The target was the ParB/Sulfiredoxin domain-containing protein from Actinacidiphila oryziradicis.

Target sequence: MAKQVTVEWADAPAEHDYPAAASFLRLTAAPALVEVLTALLSQAPTVEHRPKDILRAARLQLLPADDPEVARDLKHVTKGKPLSPILLVRGELSLDRPLQIADGYHRLCASYHLSQDTEIPCRLVDLPAIAV

Starting minibinder: NPFTMSDEELQAYAREVLEDLARLAGGPEGYEEYRERVMKMADDPEFLREVRPYLESIRRQIREIAAQ

In silico complex, binder last:
């Protein structure tokens, strides 16, 4: 009988997750917006979503369990080390823009391999829109 | 409307929005250090030009997060 592994999640993102998220966002947003988005992510409430739904909304493939980064996160889980919440920027369906995983793609995949239906903690913010 | 504001009005509005952001993100112990950093952005004309079309939606989102 295989033992169930319970993923432990930190209450807040790690200090290094914000620079990682900013590095990604600089490829998709102007510098002024990156500064604002990272600040909003630091304060957004934690919400829960299923890894399956996040991957589908982001239009991203599930990385295999033996991917080096996924395997590292899986090892952290088996050692009881908590994973950081996923940092997300909401997509816009009417513009065919997918959800953006600003940080946490690999630990999302790690969680998926353990249970695709168990909700995981995320911080979700909107991309600023032009005022009208 | 940020599109119709004078440069002076835009800077004043941006300072209000950045003050709201600093209160949200800085917390009680980090507020002054964080505020100094973000308010410096309002003195940069390039920042103001980049953010002008987005200021209302930024403020709205700050308020929504603060209300939770």
């Amino acid at each position: 009988m295989a033992k169930q592994v319970t993923v432990e999640w930190a209450d807040a993102p790690a200090e290094h997750d914000y620079p990682a998220a900013a590095s990604f966002l600089r490829l998709t947003a102007a510098p002024a917006l990156v500064e604002v988005l990272t600040a909003l992510l630091s304060q957004a409430p934690t919400v829960e979503h299923r890894p399956k739904d996040i991957l589908r909304a982001a239009r991203l493939q599930l990385l295999p369990a033996d991917d080096p980064e996924v395997a590292r996160d899986l090892k952290h889980v088996t050692k009881g080390k908590p994973l950081s919440p996923i940092l997300l920027v909401r997509g816009e369906l009417s513009l065919d823009r997918p959800l953006q995983i600003a940080d946490g793609y690999h630990r999302l995949c790690a969680s998926y391999h353990l249970s695709q239906d168990t909700e995981i903690p995320c911080r979700l913010v909107d991309l600023p829109a032009i005022a009208v | 409307n940020p599109f119709t504001m004078s440069d002076e009005e835009l800077q004043a509005y941006a300072r209000e929005v950045l003050e709201d952001l600093a209160r949200l993100a800085g917390g009680p112990e980090g507020y002054e250090e964080y505020r100094e950093r973000v308010m410096k952005m309002a003195d940069d004309p390039e920042f103001l030009r980049e953010v002008r079309p987005y200021l209302e939606s930024i403020r709205r989102q700050i308020r929504e997060i603060a209300a939770q």

All structures and outcomes were predicted rather than measured, and real binding may differ.

The first variant changed binder alanine 25 to valine in helix 1, where alanine grazed the target's Ala39, Ser42 and Gln43. Relative to the starting design, the initial reference, predicted complex formation seemed unaffected, and the swap was not kept. Valine only brushed Ala39 and Gln43, apparently adding little packing.

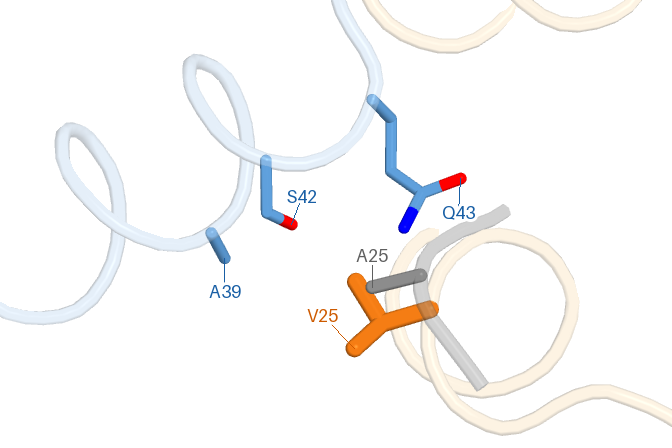
Alanine 25 to valine, with the old side chain gray, the new one orange, and target Ala39, Ser42 and Gln43 blue. These views use one predicted model apiece and draw its polar contacts as dashes; the text goes by what most predictions agree on, which may be fewer bonds.

In helix 3, tyrosine 54 to tryptophan replaced a ring lying against target Leu33, Pro128, Ala129 and Ile130. Computed binding showed a loss against the reference. Tryptophan reached Leu127 but gave up Ala129 and Ile130, suggesting that the larger ring fitted this target loop less well.

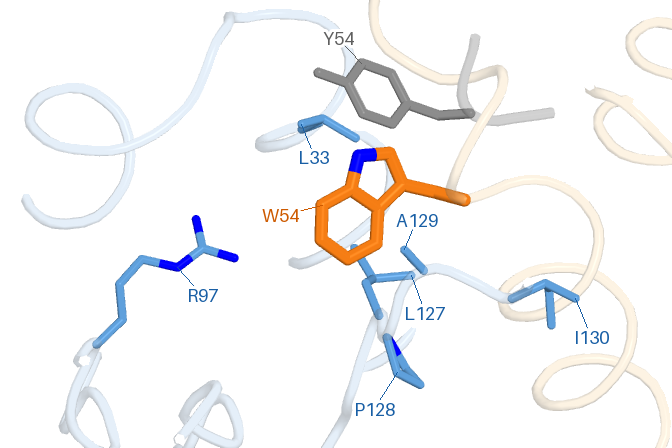
Tyrosine 54 to tryptophan, with target Leu33 and Leu127 through Ile130.

Valine 38 to arginine came with glutamine 61 to tyrosine. Val38, in helix 2, had no stable target contact, while Gln61, in helix 3, touched target Leu40 and Asp126 and hydrogen-bonded to the latter's backbone. Per the model, the pair probably impaired recognition severely. The binder could not be placed reliably, so no contacts explained the loss or singled out either swap.

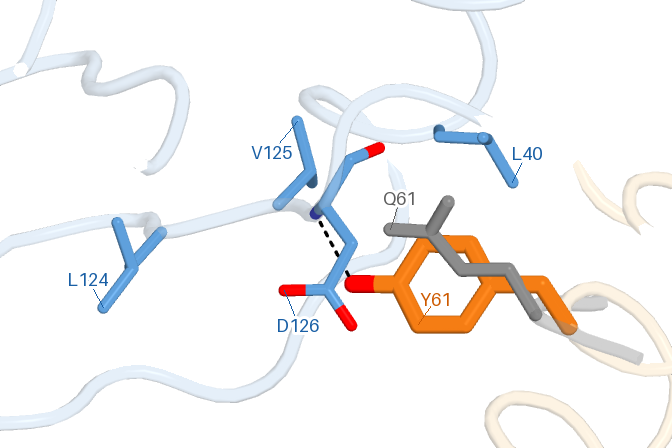
Glutamine 61 to tyrosine, with target Leu40, Leu124, Val125 and Asp126.

Glutamate 50 to aspartate shortened a helix 3 side chain that rested on target Ala32 and hydrogen-bonded to its backbone. With this swap the modelled complex held about as before, and the reference stood. Aspartate only skimmed Ala32, but gains elsewhere, including a hydrogen bond from binder Tyr34 to target Glu35, may have compensated.

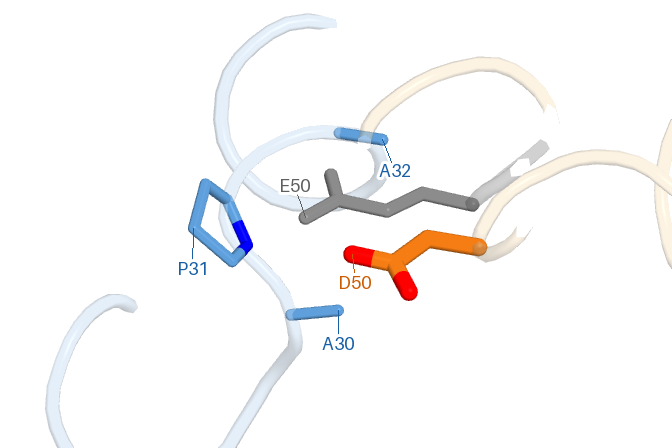
Glutamate 50 to aspartate, with target Ala30, Pro31 and Ala32.

Valine 51 to alanine trimmed a helix 3 residue in faint contact with target Ala32. Once it was made, binding was expected to be comparable, and the reference was retained. Alanine lightly touched target Leu33, and packing on Leu40 passed from binder Gln61 to Leu21. The valine apparently contributed little.

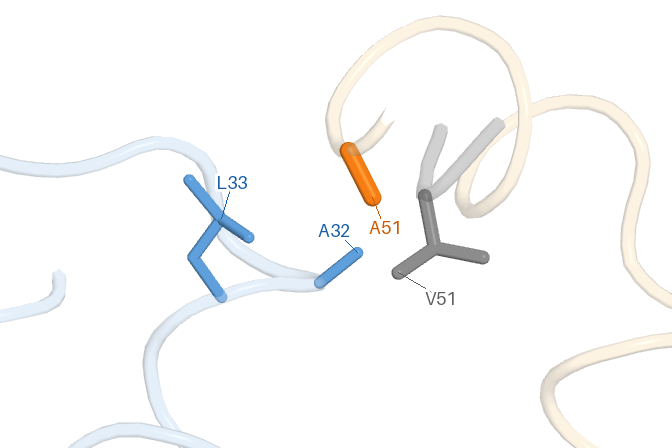
Valine 51 to alanine, with target Ala32 and Leu33.

Tyrosine 34 to phenylalanine removed the hydroxyl from a helix 2 ring that just reached target Ala39. When it was applied, predicted binding stayed flat, and it was set aside. Phenylalanine settled against Ala39, and binder Leu21 against target Val36 and Leu40, without evident benefit.

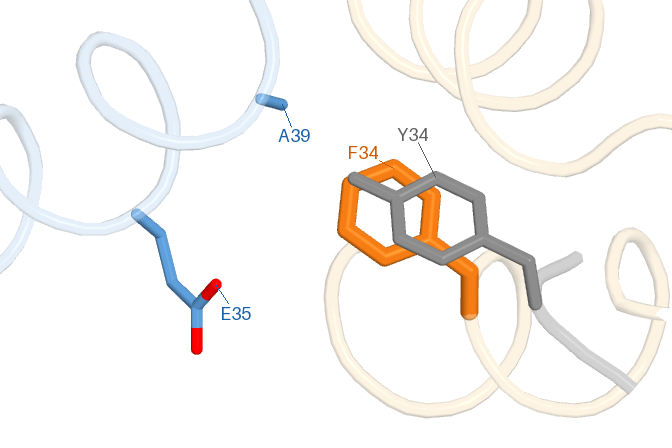
Tyrosine 34 to phenylalanine, with target Glu35 and Ala39.

Phenylalanine 3 to leucine was paired with isoleucine 65 to arginine. Phe3, in the binder's opening loop, lay on target Ile130, and Ile65, in helix 3, on Leu40, Gln43 and Ala44. Relative to the reference, the pair seemed to favor complex formation in the model, and this variant became the reference. Leu3 met target Ala131, while Arg65 covered Gln43, Ala44 and Pro45. Binder Ala25 also gained packing on target Ala39, and binder Tyr34 a hydrogen bond to Glu35. Arginine's long stem and polar tip may have suited this partly polar patch, though neither swap was tested alone.

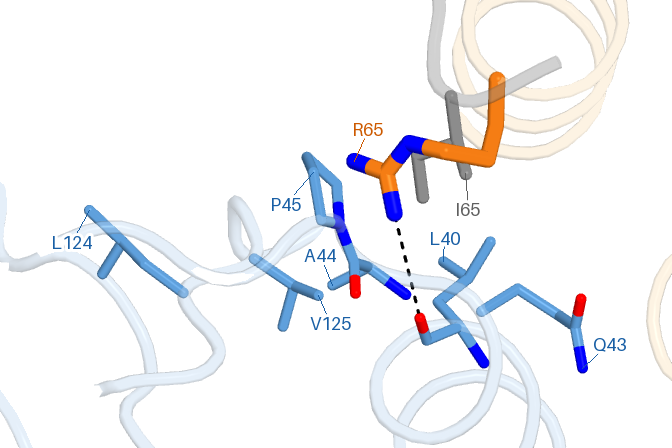
Isoleucine 65 to arginine, with target Leu40, Gln43, Ala44 and Pro45.

Proline 53 to tryptophan and glutamine 61 to lysine both fell in helix 3. Pro53 shared a backbone hydrogen bond with target Ala131, and Gln61 still held Leu40 and the Asp126 backbone. Computed binding showed a large loss against the reference. Trp53 kept its backbone bond and touched target Ile130. Lys61 formed a salt bridge with Asp126 but lost that residue's backbone and Leu40. Charge pairing perhaps could not replace glutamine's contacts, although the tryptophan may have shared the blame.

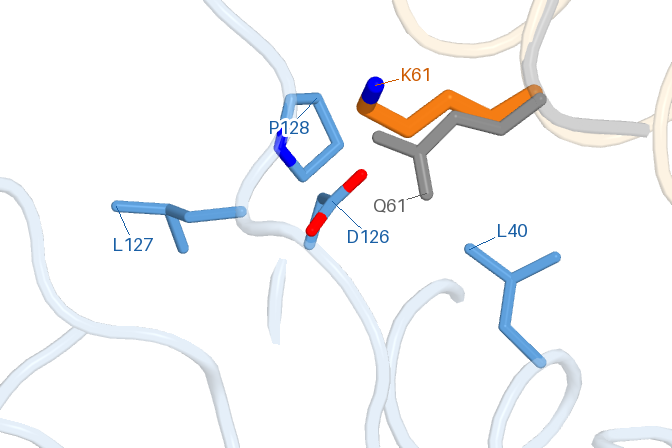
Glutamine 61 to lysine, with target Leu40, Asp126, Leu127 and Pro128.

Serine 57 to phenylalanine accompanied isoleucine 62 to methionine, also in helix 3. Ser57 sat against target Pro128 and Ala129, hydrogen-bonding to the Ala129 backbone, while Ile62 grazed Leu40. Per the model, recognition probably suffered greatly. Phe57 lacked that bond and lay on target Leu40, Asp126 and Pro128, and Met62 found no lasting contact. Bulk at position 57 was a plausible cause, but the pairing left this unresolved.

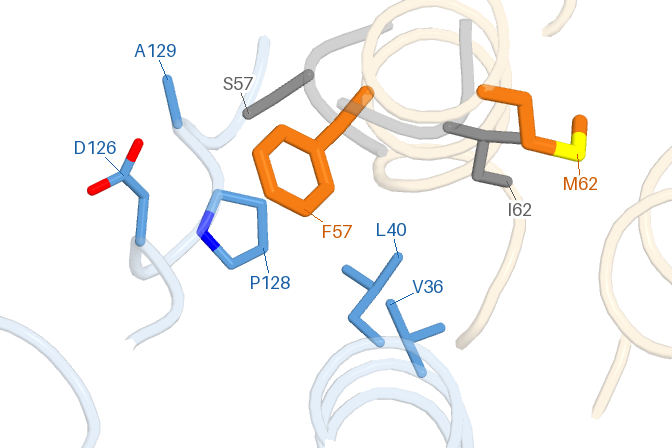
Serine 57 to phenylalanine and isoleucine 62 to methionine, with target Leu40, Asp126, Pro128 and Ala129.

Another helix 3 variant joined glutamate 56 to aspartate with arginine 65 to tyrosine. Glu56 had no consistent target partner, whereas Arg65 lay along Gln43, Ala44 and Pro45. Owing to these swaps, the modelled complex weakened. Asp56 stayed unengaged and Tyr65 added target Leu40 and Val125, but binder Tyr34, Glu50 and Val51 each lost a contact. Local packing may have come at the expense of the wider fit.

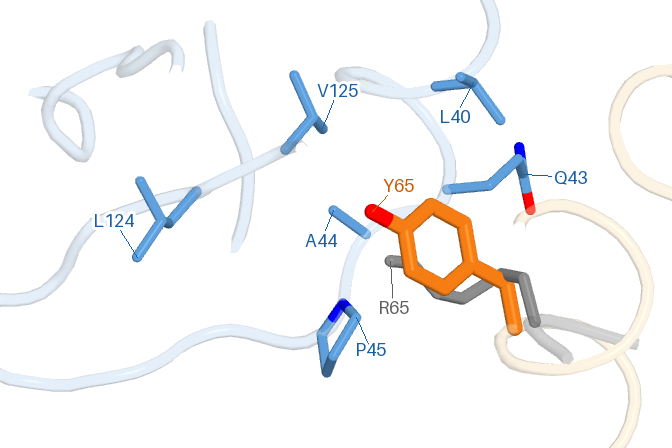
Arginine 65 to tyrosine, with target Leu40, Gln43, Ala44, Pro45 and Val125.

Serine 57 to histidine revisited, on its own, the residue nestled against target Pro128 and Ala129. With it made, binding was expected to be far poorer. Histidine preserved both contacts and the backbone hydrogen bond, so local contacts did not explain the drop. Losses at binder Tyr34, Glu50 and Val51 suggested that a ring here shifted the binder, as phenylalanine might also have done.

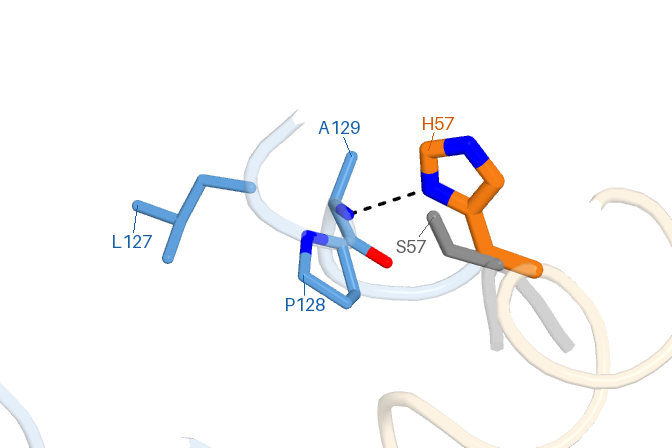
Serine 57 to histidine, with target Leu127, Pro128 and Ala129.

Glutamate 50 to leucine replaced a side chain that now touched target Pro31 and hydrogen-bonded to the Ala32 backbone. When it was applied, predicted binding went down. Leucine rested on target Ala30 and Leu33, but its side chain could not form hydrogen bonds. Since aspartate had been tolerated in the starting design, the position seemed to prefer an acidic or polar group.

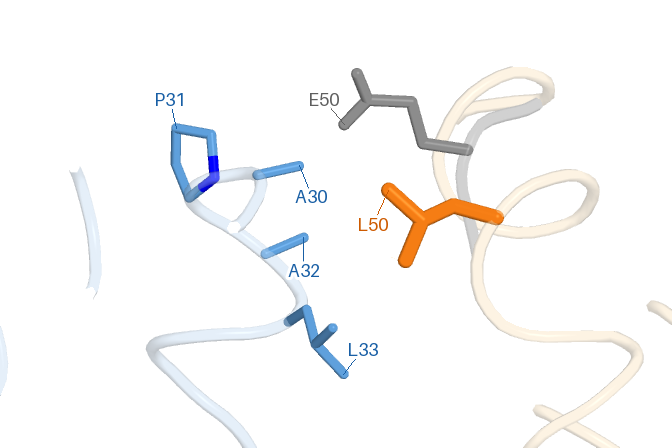
Glutamate 50 to leucine, with target Ala30 through Leu33.

Tyrosine 54 to histidine altered the ring spanning target Leu33, Pro128, Ala129 and Ile130. Relative to the reference, the swap was predicted to favor complex formation, and it joined Leu3 and Arg65 in a new reference. His54 leaned on target Leu127 and hydrogen-bonded to the Pro128 backbone. Binder Met41 gained target Ala32, Phe47 gained Val36, and Glu50 bonded to the Ala30 backbone, though some other contacts lapsed. The smaller polar ring probably let the binder reseat against the loop, consistent with tryptophan's poorer showing.

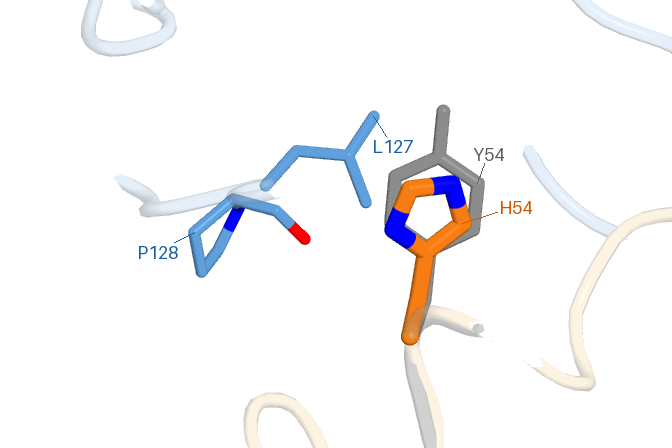
Tyrosine 54 to histidine, with the old binder laid onto the new pose beside target Leu127 and Pro128.

Leucine 18 to isoleucine reshaped a helix 1 residue that brushed target Val36. Computed binding came out below the reference. Ile18 had no persistent target contact, and binder Leu21 lost target Leu40. Branching nearer the backbone, which helices tolerate less readily, may have disturbed the packing.

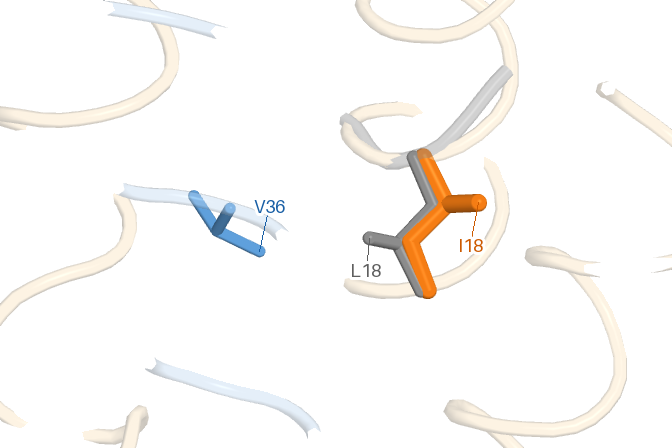
Leucine 18 to isoleucine, with target Val36.

Isoleucine 58 to methionine changed a helix 3 residue seated on target Val36 and Leu40. Per the model, the swap probably impaired recognition badly. Methionine retained only Val36, and binder Glu50 and Arg65 lost hydrogen bonds to the target backbone at Ala30 and Leu124, respectively. The compact isoleucine likely braced this hydrophobic patch better than a flexible chain could.

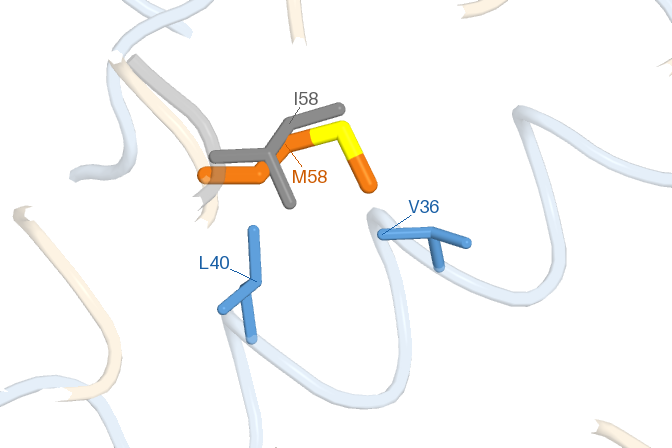
Isoleucine 58 to methionine, with target Val36 and Leu40.

Alanine 25 to valine recurred on the current reference, where alanine skimmed target Ala39 and Gln43. With this swap the modelled complex remained about as stable, and the reference stood. Valine made the same faint contacts, again suggesting a peripheral position, although binder Leu21 lost target Leu40.

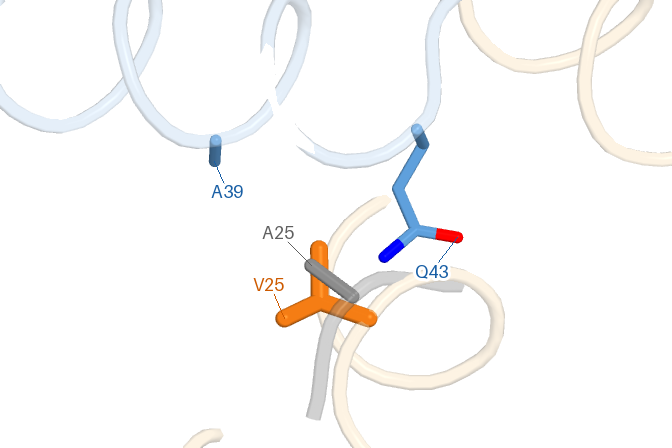
Alanine 25 to valine, with target Ala39 and Gln43.

The best design carried phenylalanine 3 to leucine, tyrosine 54 to histidine and isoleucine 65 to arginine. It was predicted to bind better than the start, with a confidently modelled interface.

Final sequence: NPLTMSDEELQAYAREVLEDLARLAGGPEGYEEYRERVMKMADDPEFLREVRPHLESIRRQIRERAAQ

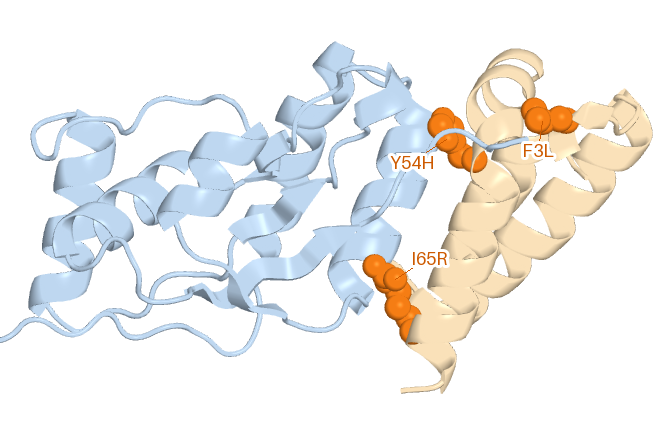
The final complex, with the target pale blue, the binder pale orange, and binder Leu3, His54 and Arg65 as orange spheres.

Overall, the predictions favored hydrophobic cover for the target helix bearing Ala32, Val36, Ala39 and Leu40, supplied by binder Leu21, Met41, Phe47 and Ile58, beside a salt bridge from binder Arg37 to target Glu35. They also favored polar side chains that reached the target's backbone: Glu50 to Ala30, His54 to Pro128, Gln61 to Asp126, and Arg65 to Leu40 and Leu124. The benefit of Arg65 could not be separated from that of Leu3.

Binder position 57 did best as a small serine, while positions 25, 34 and 51 tolerated conservative swaps. The predictions argued against isoleucine at 18, leucine at 50, tryptophan at 54, histidine at 57 and methionine at 58. With less certainty, because the swaps came in pairs, they also argued against phenylalanine at 57, tyrosine or lysine at 61, and tyrosine at 65.